Binder edits against a Shewanella type III secretion chaperone

The binder covers a mostly helical surface on a type III secretion system chaperone from Shewanella, where methionine, isoleucine and aromatic side chains lie among charged ones. It is a 67-residue minibinder and meets this surface with its second and third helices. All structures and effects described here come from comparing computed models, and none is measured.

Target sequence: MYNVKQIDMMFSELGALIDAESIIRFDDHHWKIVFVEGQVVDIIHTLDSHKLTLESAMSPRMPIKLEAFYTMLLEYNYCWRDTGGIRIAIHNDNIIQLFDLFTQDLNVNVLVDVLKRFVERLSVWRTILNEFY

Starting binder: SEEDLPPKERARRVLRRLKRRLREAEEAGNESIKVEVLRDFARFLARVADKQPEITTKMARELRKFF

The predicted pose of the binder on its target:
């Protein structure tokens, strides 16, 4: 039952805890984090669903268009136990990494841990996708 | 047993098996085995990719050679 003010305050604390080059606040429900290593993560608060959605594009365009490659992405998504809920989508010719984080038990340290894991997987996926262009 | 190995050594063994399966599939002309290896790679990514990024990248390079 986190309110908008509590979430907003958590983002004001975040900059001291992560290797962010910038944390950009667009409004009270949308932030963008630019990490010093170049990763960009959008975070969107959906108040009615009590969640933050982490979103990042892995590729500016689709890599090789093989049926087997798309199957691999779907097989990865099936392994939700191992990914902890990190998943891959295709949207507007981009491959997108997504993760949902519920606000019920959220604190800034939980967000830091989730961001670290999210960015680590994003970096691996980007490296892998570069092999398939 | 393989479960007693350090995580990095287990990942190296998976890489070696992946390379062997791809070579054998290419020699036999068996495209369905290549697809199976790609699916096994997806499961490996889900389990260990962020913990073994270098070995995972090597696996992707090997996969790319065979299709």
């Amino acid at each position: 039952m986190y309110n908008v003010k509590q979430i907003d305050m958590m983002f004001s604390e975040l900059g001291a805890l992560i290797d962010a080059e910038s944390i950009i606040r667009f409004d009270d429900h949308h932030w963008k984090i630019v990490f010093v290593e170049g990763q960009v993560v959008d975070i969107i608060h959906t108040l009615d669903s009590h969640k933050l959605t982490l979103e990042s594009a892995m590729s500016p365009r689709m890599p090789i268009k093989l049926e087997a490659f798309y199957t691999m992405l779907l097989e990865y998504n099936y392994c939700w136990r191992d990914t902890g809920g990190i998943r891959i989508a295709i949207h507007n010719d981009n491959i997108i990494q997504l993760f949902d984080l519920f606000t019920q038990d959220l604190n800034v340290n939980v967000l830091v841990d989730v961001l670290k894991r999210f960015v680590e997987r994003l970096s691996v996926w980007r490296t892998i996708l570069n092999e398939f262009y | 047993s393989e479960e007693d190995l350090p995580p990095k050594e287990r990942a190296r063994r998976v890489l070696r098996r992946l390379k062997r399966r791809l070579r054998e599939a290419e020699e036999a002309g068996n495209e369905s085995i290549k697809v199976e290896v790609l699916r096994d790679f997806a499961r490996f990514l889900a389990r260990v990719a962020d913990k073994q990024p270098e070995i995972t990248t090597k696996m992707a390079r090997e996969l790319r050679k065979f299709f």

Each mutant is made from the best design so far, called the parent, and compared with it. Edits always name binder residues.

Q: What does A60I do? Binder A60, in helix 3, rests against target I128 and E131.

A: It brings a large predicted loss, and the binder can no longer be placed reliably. The branched isoleucine probably crowds a spot where the helix runs close to the target.

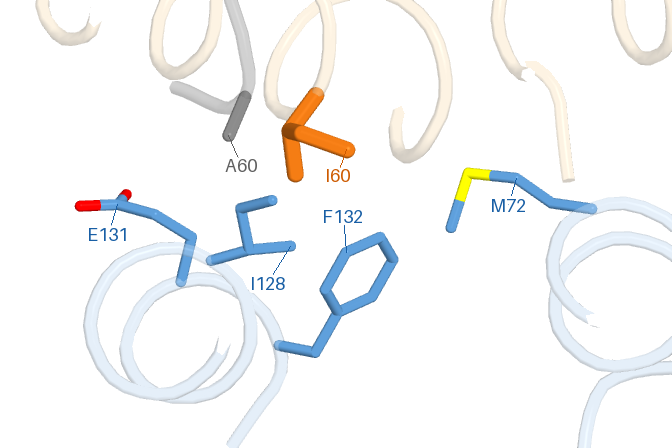
A60I is shown with the old side chain in gray, the new one in orange, and target M72, I128, E131 and F132 in blue. Each close-up shows one of several predicted models, with close polar atoms joined by dashes; the text goes by what most predictions agree on, which may be fewer bonds.

Q: How do V35L, L38Y and A60M fare together? In helix 2, V35 has no steady partner and L38 touches target A68 and M72, while A60 meets target I128 and E131.

A: Predicted affinity falls. Binder M60 adds contacts with target M72 and F132, but Y38 loses target M72 and L35 only grazes target T71. Tyrosine may fit this nonpolar patch poorly, though no edit is isolated.

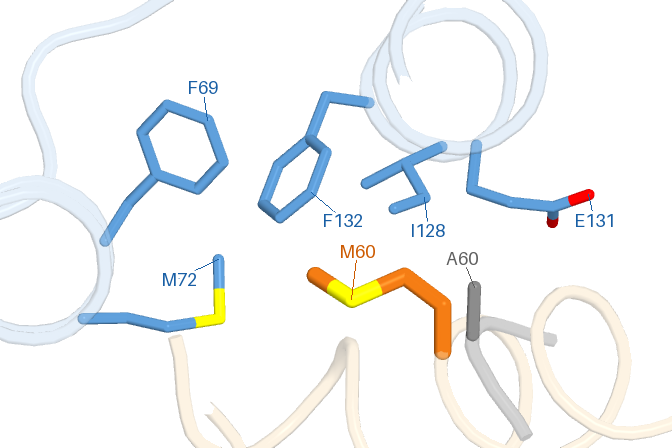
A60M is shown with target F69, M72, I128, E131 and F132.

Q: What about V35L, P53A and R64K? Binder V35 is unengaged, while in helix 3 P53 brushes target V124 and R64 lies against target F132.

A: This mutant is predicted to bind more weakly. Binder K64 hydrogen-bonds to the backbone of target E131, and L35 and A53 find no lasting partner. Target R121 loses its salt bridge to binder D50 and its hydrogen bond to the L45 backbone, which may outweigh the new bond.

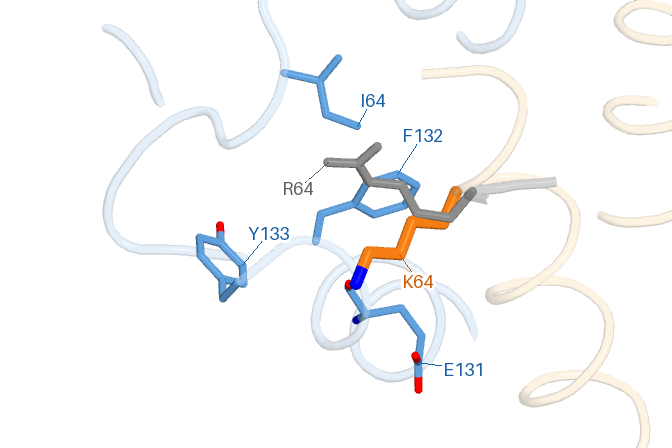
R64K is shown with target I64, E131, F132 and Y133.

Q: What happens with R47K, in helix 2, where arginine forms a salt bridge with target D82?

A: Predicted affinity is about the same, and the parent stays. Lysine touches target D82 without the bridge, suggesting that this charge pair contributes little.

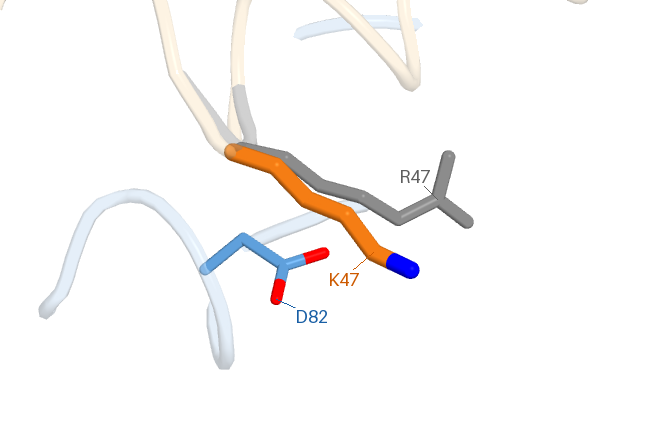
R47K is shown beside target D82.

Q: What comes of A42V, A46S and R64L? In helix 2, A42 touches target E75 and A46 touches target Y76 and C79, while R64 meets target F132.

A: The predicted loss is large, with no trustworthy arrangement of the complex. Enlarging both alanines may push helix 2 off the target, but the edit at 64 could also contribute.

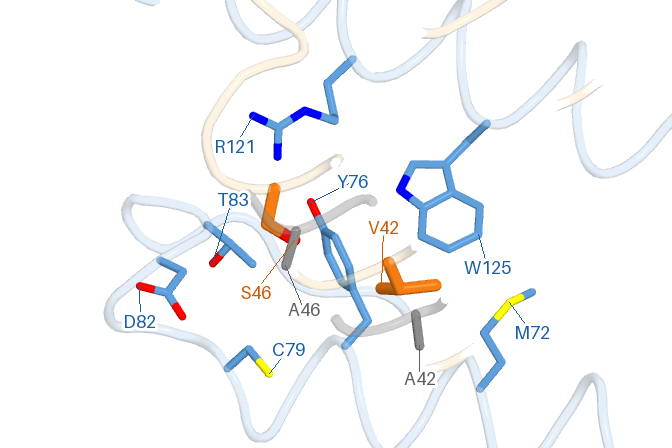
A46S and A42V are shown with target residues including M72, Y76, C79 and D82.

Q: And A46S alone? Besides touching target Y76 and C79, the alanine hydrogen-bonds through its backbone to target R121.

A: The result is a predicted loss. Serine keeps these contacts and adds a hydrogen bond to target D82, while binder D50 loses its packing against target R121. The new bond may not repay the cost of taking a hydroxyl out of water.

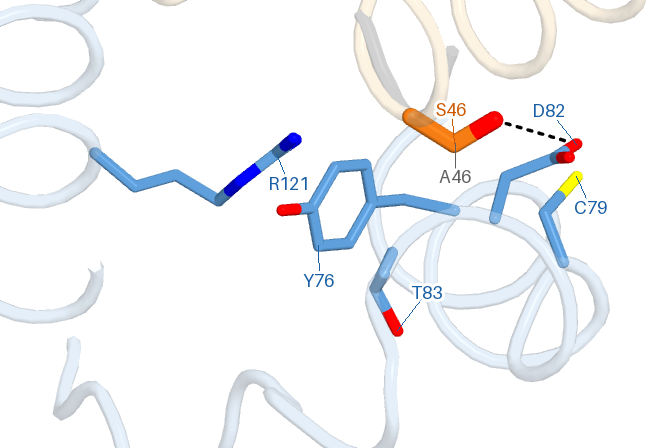
A46S is shown with target Y76, C79, D82, T83 and R121.

Q: What does L45H do? This helix 2 leucine sits against target Y76, W125 and I128, with its backbone hydrogen-bonded to target R121.

A: Predicted binding hardly changes, and the edit is not kept. Histidine loses the backbone bond but meets the same nonpolar cluster, so its flat ring seems an adequate substitute beside the aromatics.

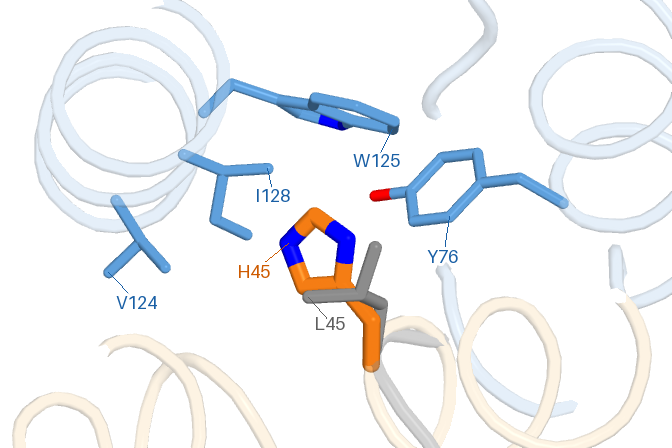
L45H is shown with target Y76, V124, W125 and I128.

Q: How do R43K, L45W and R64Y fare? Binder R43, in helix 2, touches target C79, L45 meets target Y76, W125 and I128, and R64 meets target F132.

A: Predicted affinity falls sharply, and the binder's placement becomes uncertain. Tryptophan may be too large for the leucine's space, although the edits cannot be separated.

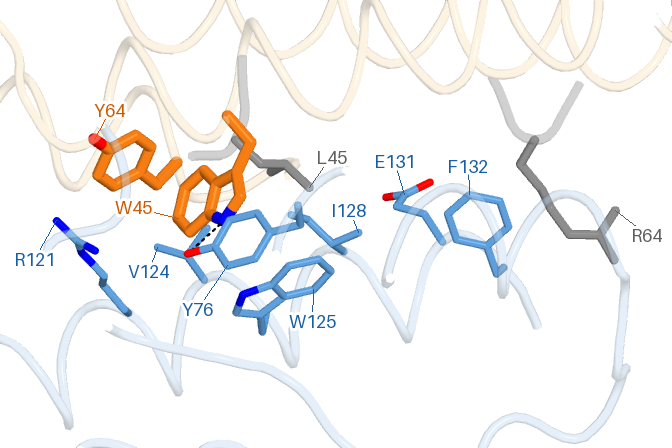
L45W and R64Y are shown with target residues including Y76, W125, I128 and F132.

Q: What about F67E? This phenylalanine, in the binder's terminal loop, only brushes target L66.

A: The mutant is predicted to bind far more weakly and has no reliable docked position. So light a contact does not explain this, though a negative charge may be unwelcome beside nonpolar target side chains.

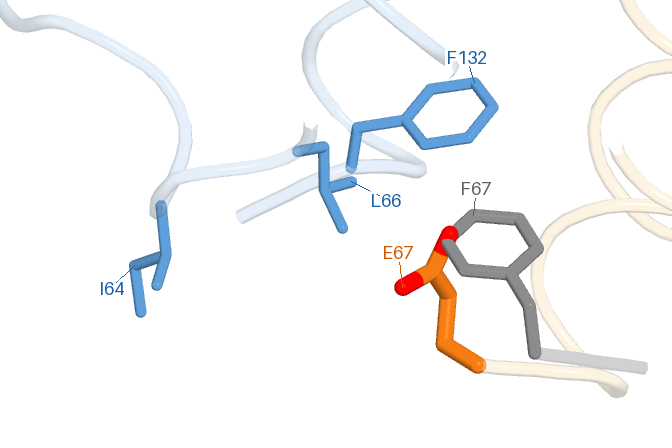
F67E is shown with target I64, L66 and F132.

Q: What follows from F41I, A42Y and A46K? Along helix 2, the old residues touch target M72, target E75, and target Y76 and C79, respectively.

A: A large predicted loss follows, leaving no dependable contacts to read. Long side chains in place of both alanines plausibly keep the helices apart, and losing the ring at 41 may matter too.

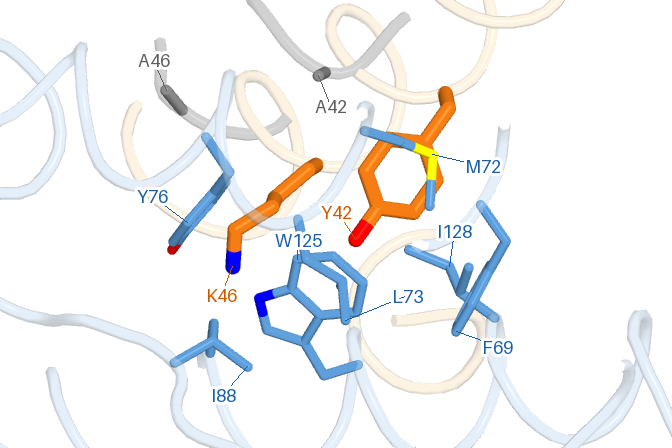
A46K and A42Y are laid onto the parent's pose, with target residues including M72, Y76, W125 and I128.

Q: What comes of A42G, R64S and F67Y? Binder A42 touches target E75, R64 lies against target F132, and F67 brushes target L66.

A: The predicted gain is large, and this mutant becomes the parent. Binder G42 grazes target M72 and Y76, S64 touches target E131 and F132 and hydrogen-bonds to the E131 backbone, and Y67 rests on target L66 and A68. Unedited binder V35 now meets target E67, A68 and T71. Glycine may let helix 2 settle closer while the other edits secure the binder's tail, but the credit belongs to the set.

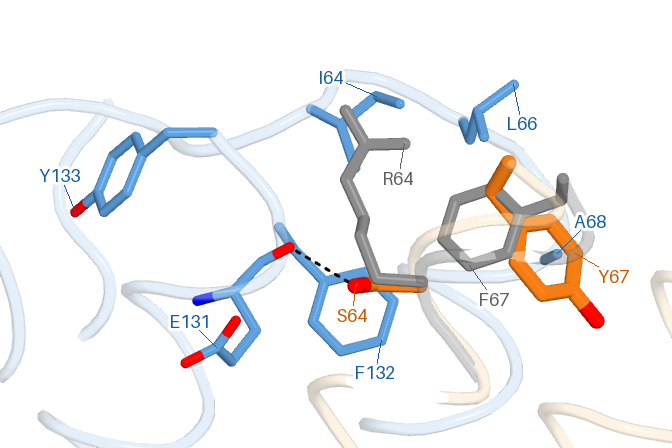
R64S and F67Y are shown with target residues including L66, A68, E131 and F132.

Q: What does V35L do alone, now that the valine touches target E67, A68 and T71?

A: Predicted affinity falls steeply. Leucine loses target E67, binder Y67 leaves target A68, and binder T57 loses a hydrogen bond to target T127. The longer side chain probably wedges this end of the interface open.

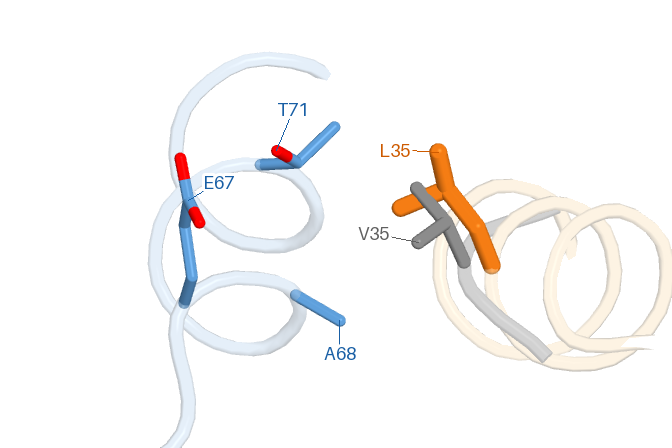
V35L is shown with target E67, A68 and T71.

Q: How about V35Y, S64M and Y67W? The valine meets target E67, A68 and T71, the serine target E131 and F132, and the tyrosine target L66 and A68.

A: They give a large predicted loss. Of those target partners, Y35 keeps only A68, M64 only F132, and W67 only L66. Crowding at 35 would agree with V35L, and methionine cannot replace the serine's hydrogen bond, but each edit's share is unknown.

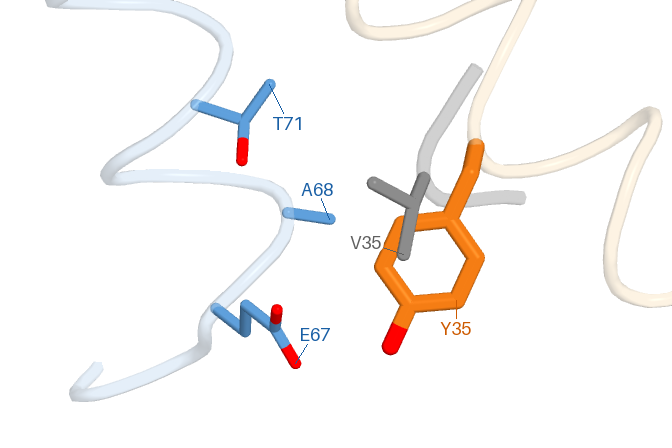
V35Y is shown with target E67, A68 and T71.

Q: What happens with L38S, where leucine now touches target A68, M72 and F132?

A: Predicted affinity holds roughly level, and the parent stays. Serine keeps only target A68, and binder V35 loses some contact. New packing of binder K34, F41 and L45 against target A68, I128 and M72, respectively, may compensate.

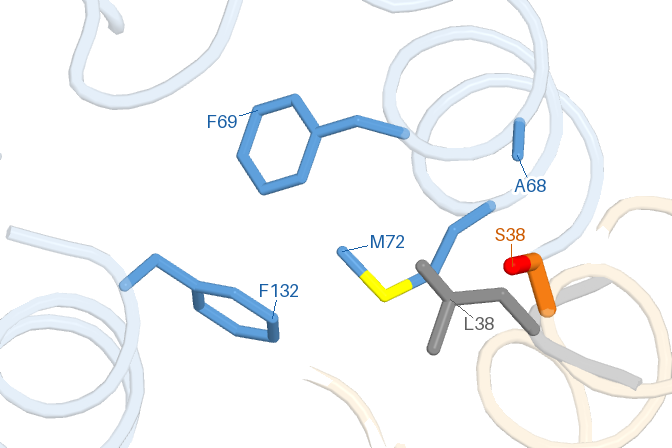
L38S is shown with target A68, F69, M72 and F132.

Q: What does L45I do at the leucine facing target Y76, W125 and I128?

A: The mutant is predicted to bind more tightly and becomes the parent. Isoleucine touches the same residues, and binder D50 gains a salt bridge to target R117. Its shape may suit the cluster better, though the contacts alone do not show why.

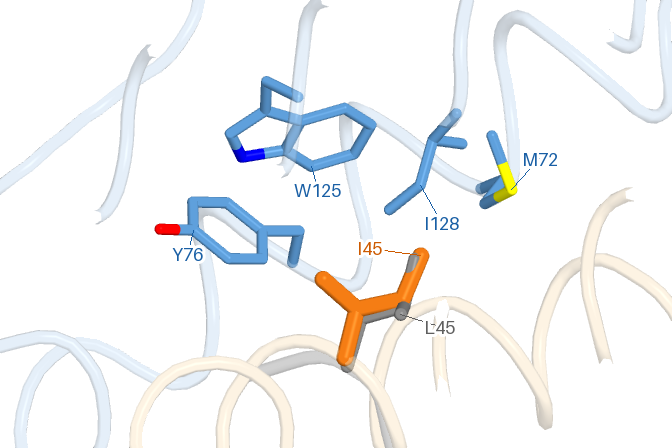
L45I is shown with target M72, Y76, W125 and I128.

Q: What about T57I, in helix 3, where threonine now just grazes target T127 and E131?

A: There is no clear predicted change, so threonine stays. Isoleucine rests against target T127, but a nonpolar contact with this small polar residue seems to add little.

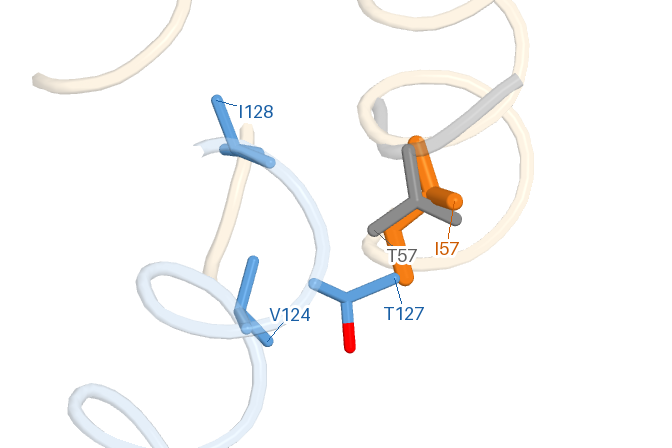
T57I is shown with target V124, T127 and I128.

Q: How does I33E fare, at a helix 2 position with no regular target partner?

A: Predicted binding is much the same, and the edit is dropped. Glutamate also stays clear of the target. The bridge from binder D50 to target R117 disappears, suggesting that it was not the main benefit of L45I.

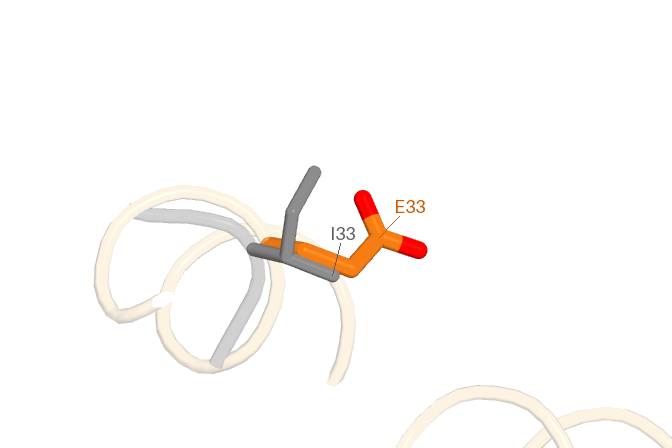
I33E is shown with no target residue close enough to draw.

Q: What follows from K34L, where the helix 2 lysine lightly touches target A68?

A: Predicted affinity falls. Leucine makes no lasting contact, binder V35 loses target E67, binder Y67 loses target A68, and the bridge to target R117 goes. A small shift of the binder may be responsible.

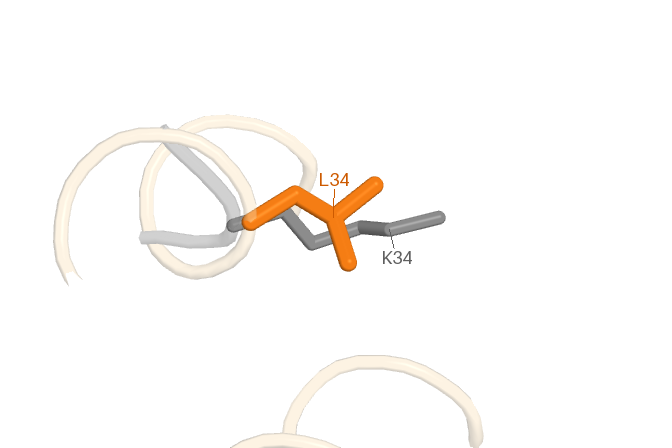
K34L is shown with no target residue within drawing range.

Q: What comes of L15R, R23K and T57I? Binder L15 and R23, in helix 1, do not engage the target, and T57 grazes target T127 and E131.

A: Predicted affinity stays about level, and the parent is retained. The helix 1 positions remain unengaged, and I57 again meets target T127. Binder R47 loses its bridge to target D82 and D50 its packing on target R121, apparently at little cost, as with R47K.

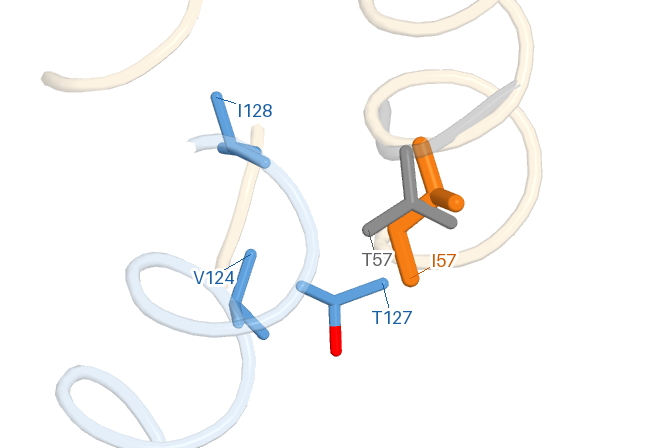
T57I is shown in this mutant with target V124, T127 and I128.

The best design overall carries A42G, L45I, R64S and F67Y. Its interface is modelled with confidence, and it is predicted to bind far more tightly than the start.

Final binder: SEEDLPPKERARRVLRRLKRRLREAEEAGNESIKVEVLRDFGRFIARVADKQPEITTKMARELSKFY

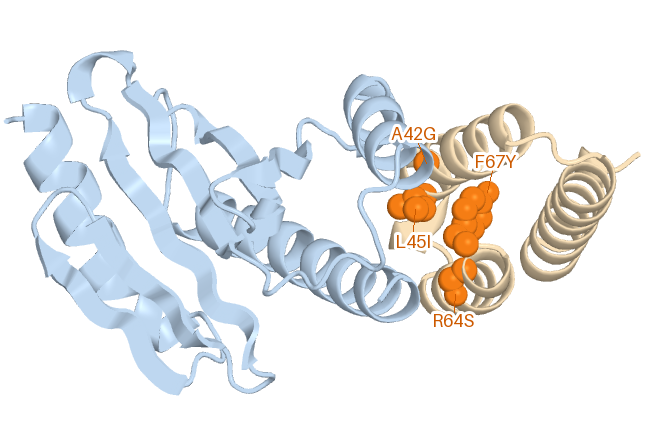
The whole final complex shows the target in pale blue, the binder in pale orange, and side chains that differ from the start as orange spheres.

The predictions favor a binder whose helix 2 lies close along the target, with isoleucine at 45 against target Y76, W125 and I128, a compact valine at 35 against target E67, A68 and T71, and alanine at 46. They favor alanine at 60 beside target I128 too. Glycine at 42, serine at 64 bonding to the target E131 backbone, and tyrosine at 67 on target L66 and A68 are favored as a group. Binder F41 covers target M72, and binder R43, D50 and R61 pair with target E75, R117 and R121, and E131, respectively, though none of these is tested alone.

Binder positions 33, 38, 47 and 57 tolerate the substitutions tried. The predictions argue against larger side chains at 35 and 60, serine at 46, leucine at 34 and a negative charge at 67, and less certainly against bulk at 42 or tryptophan at 45.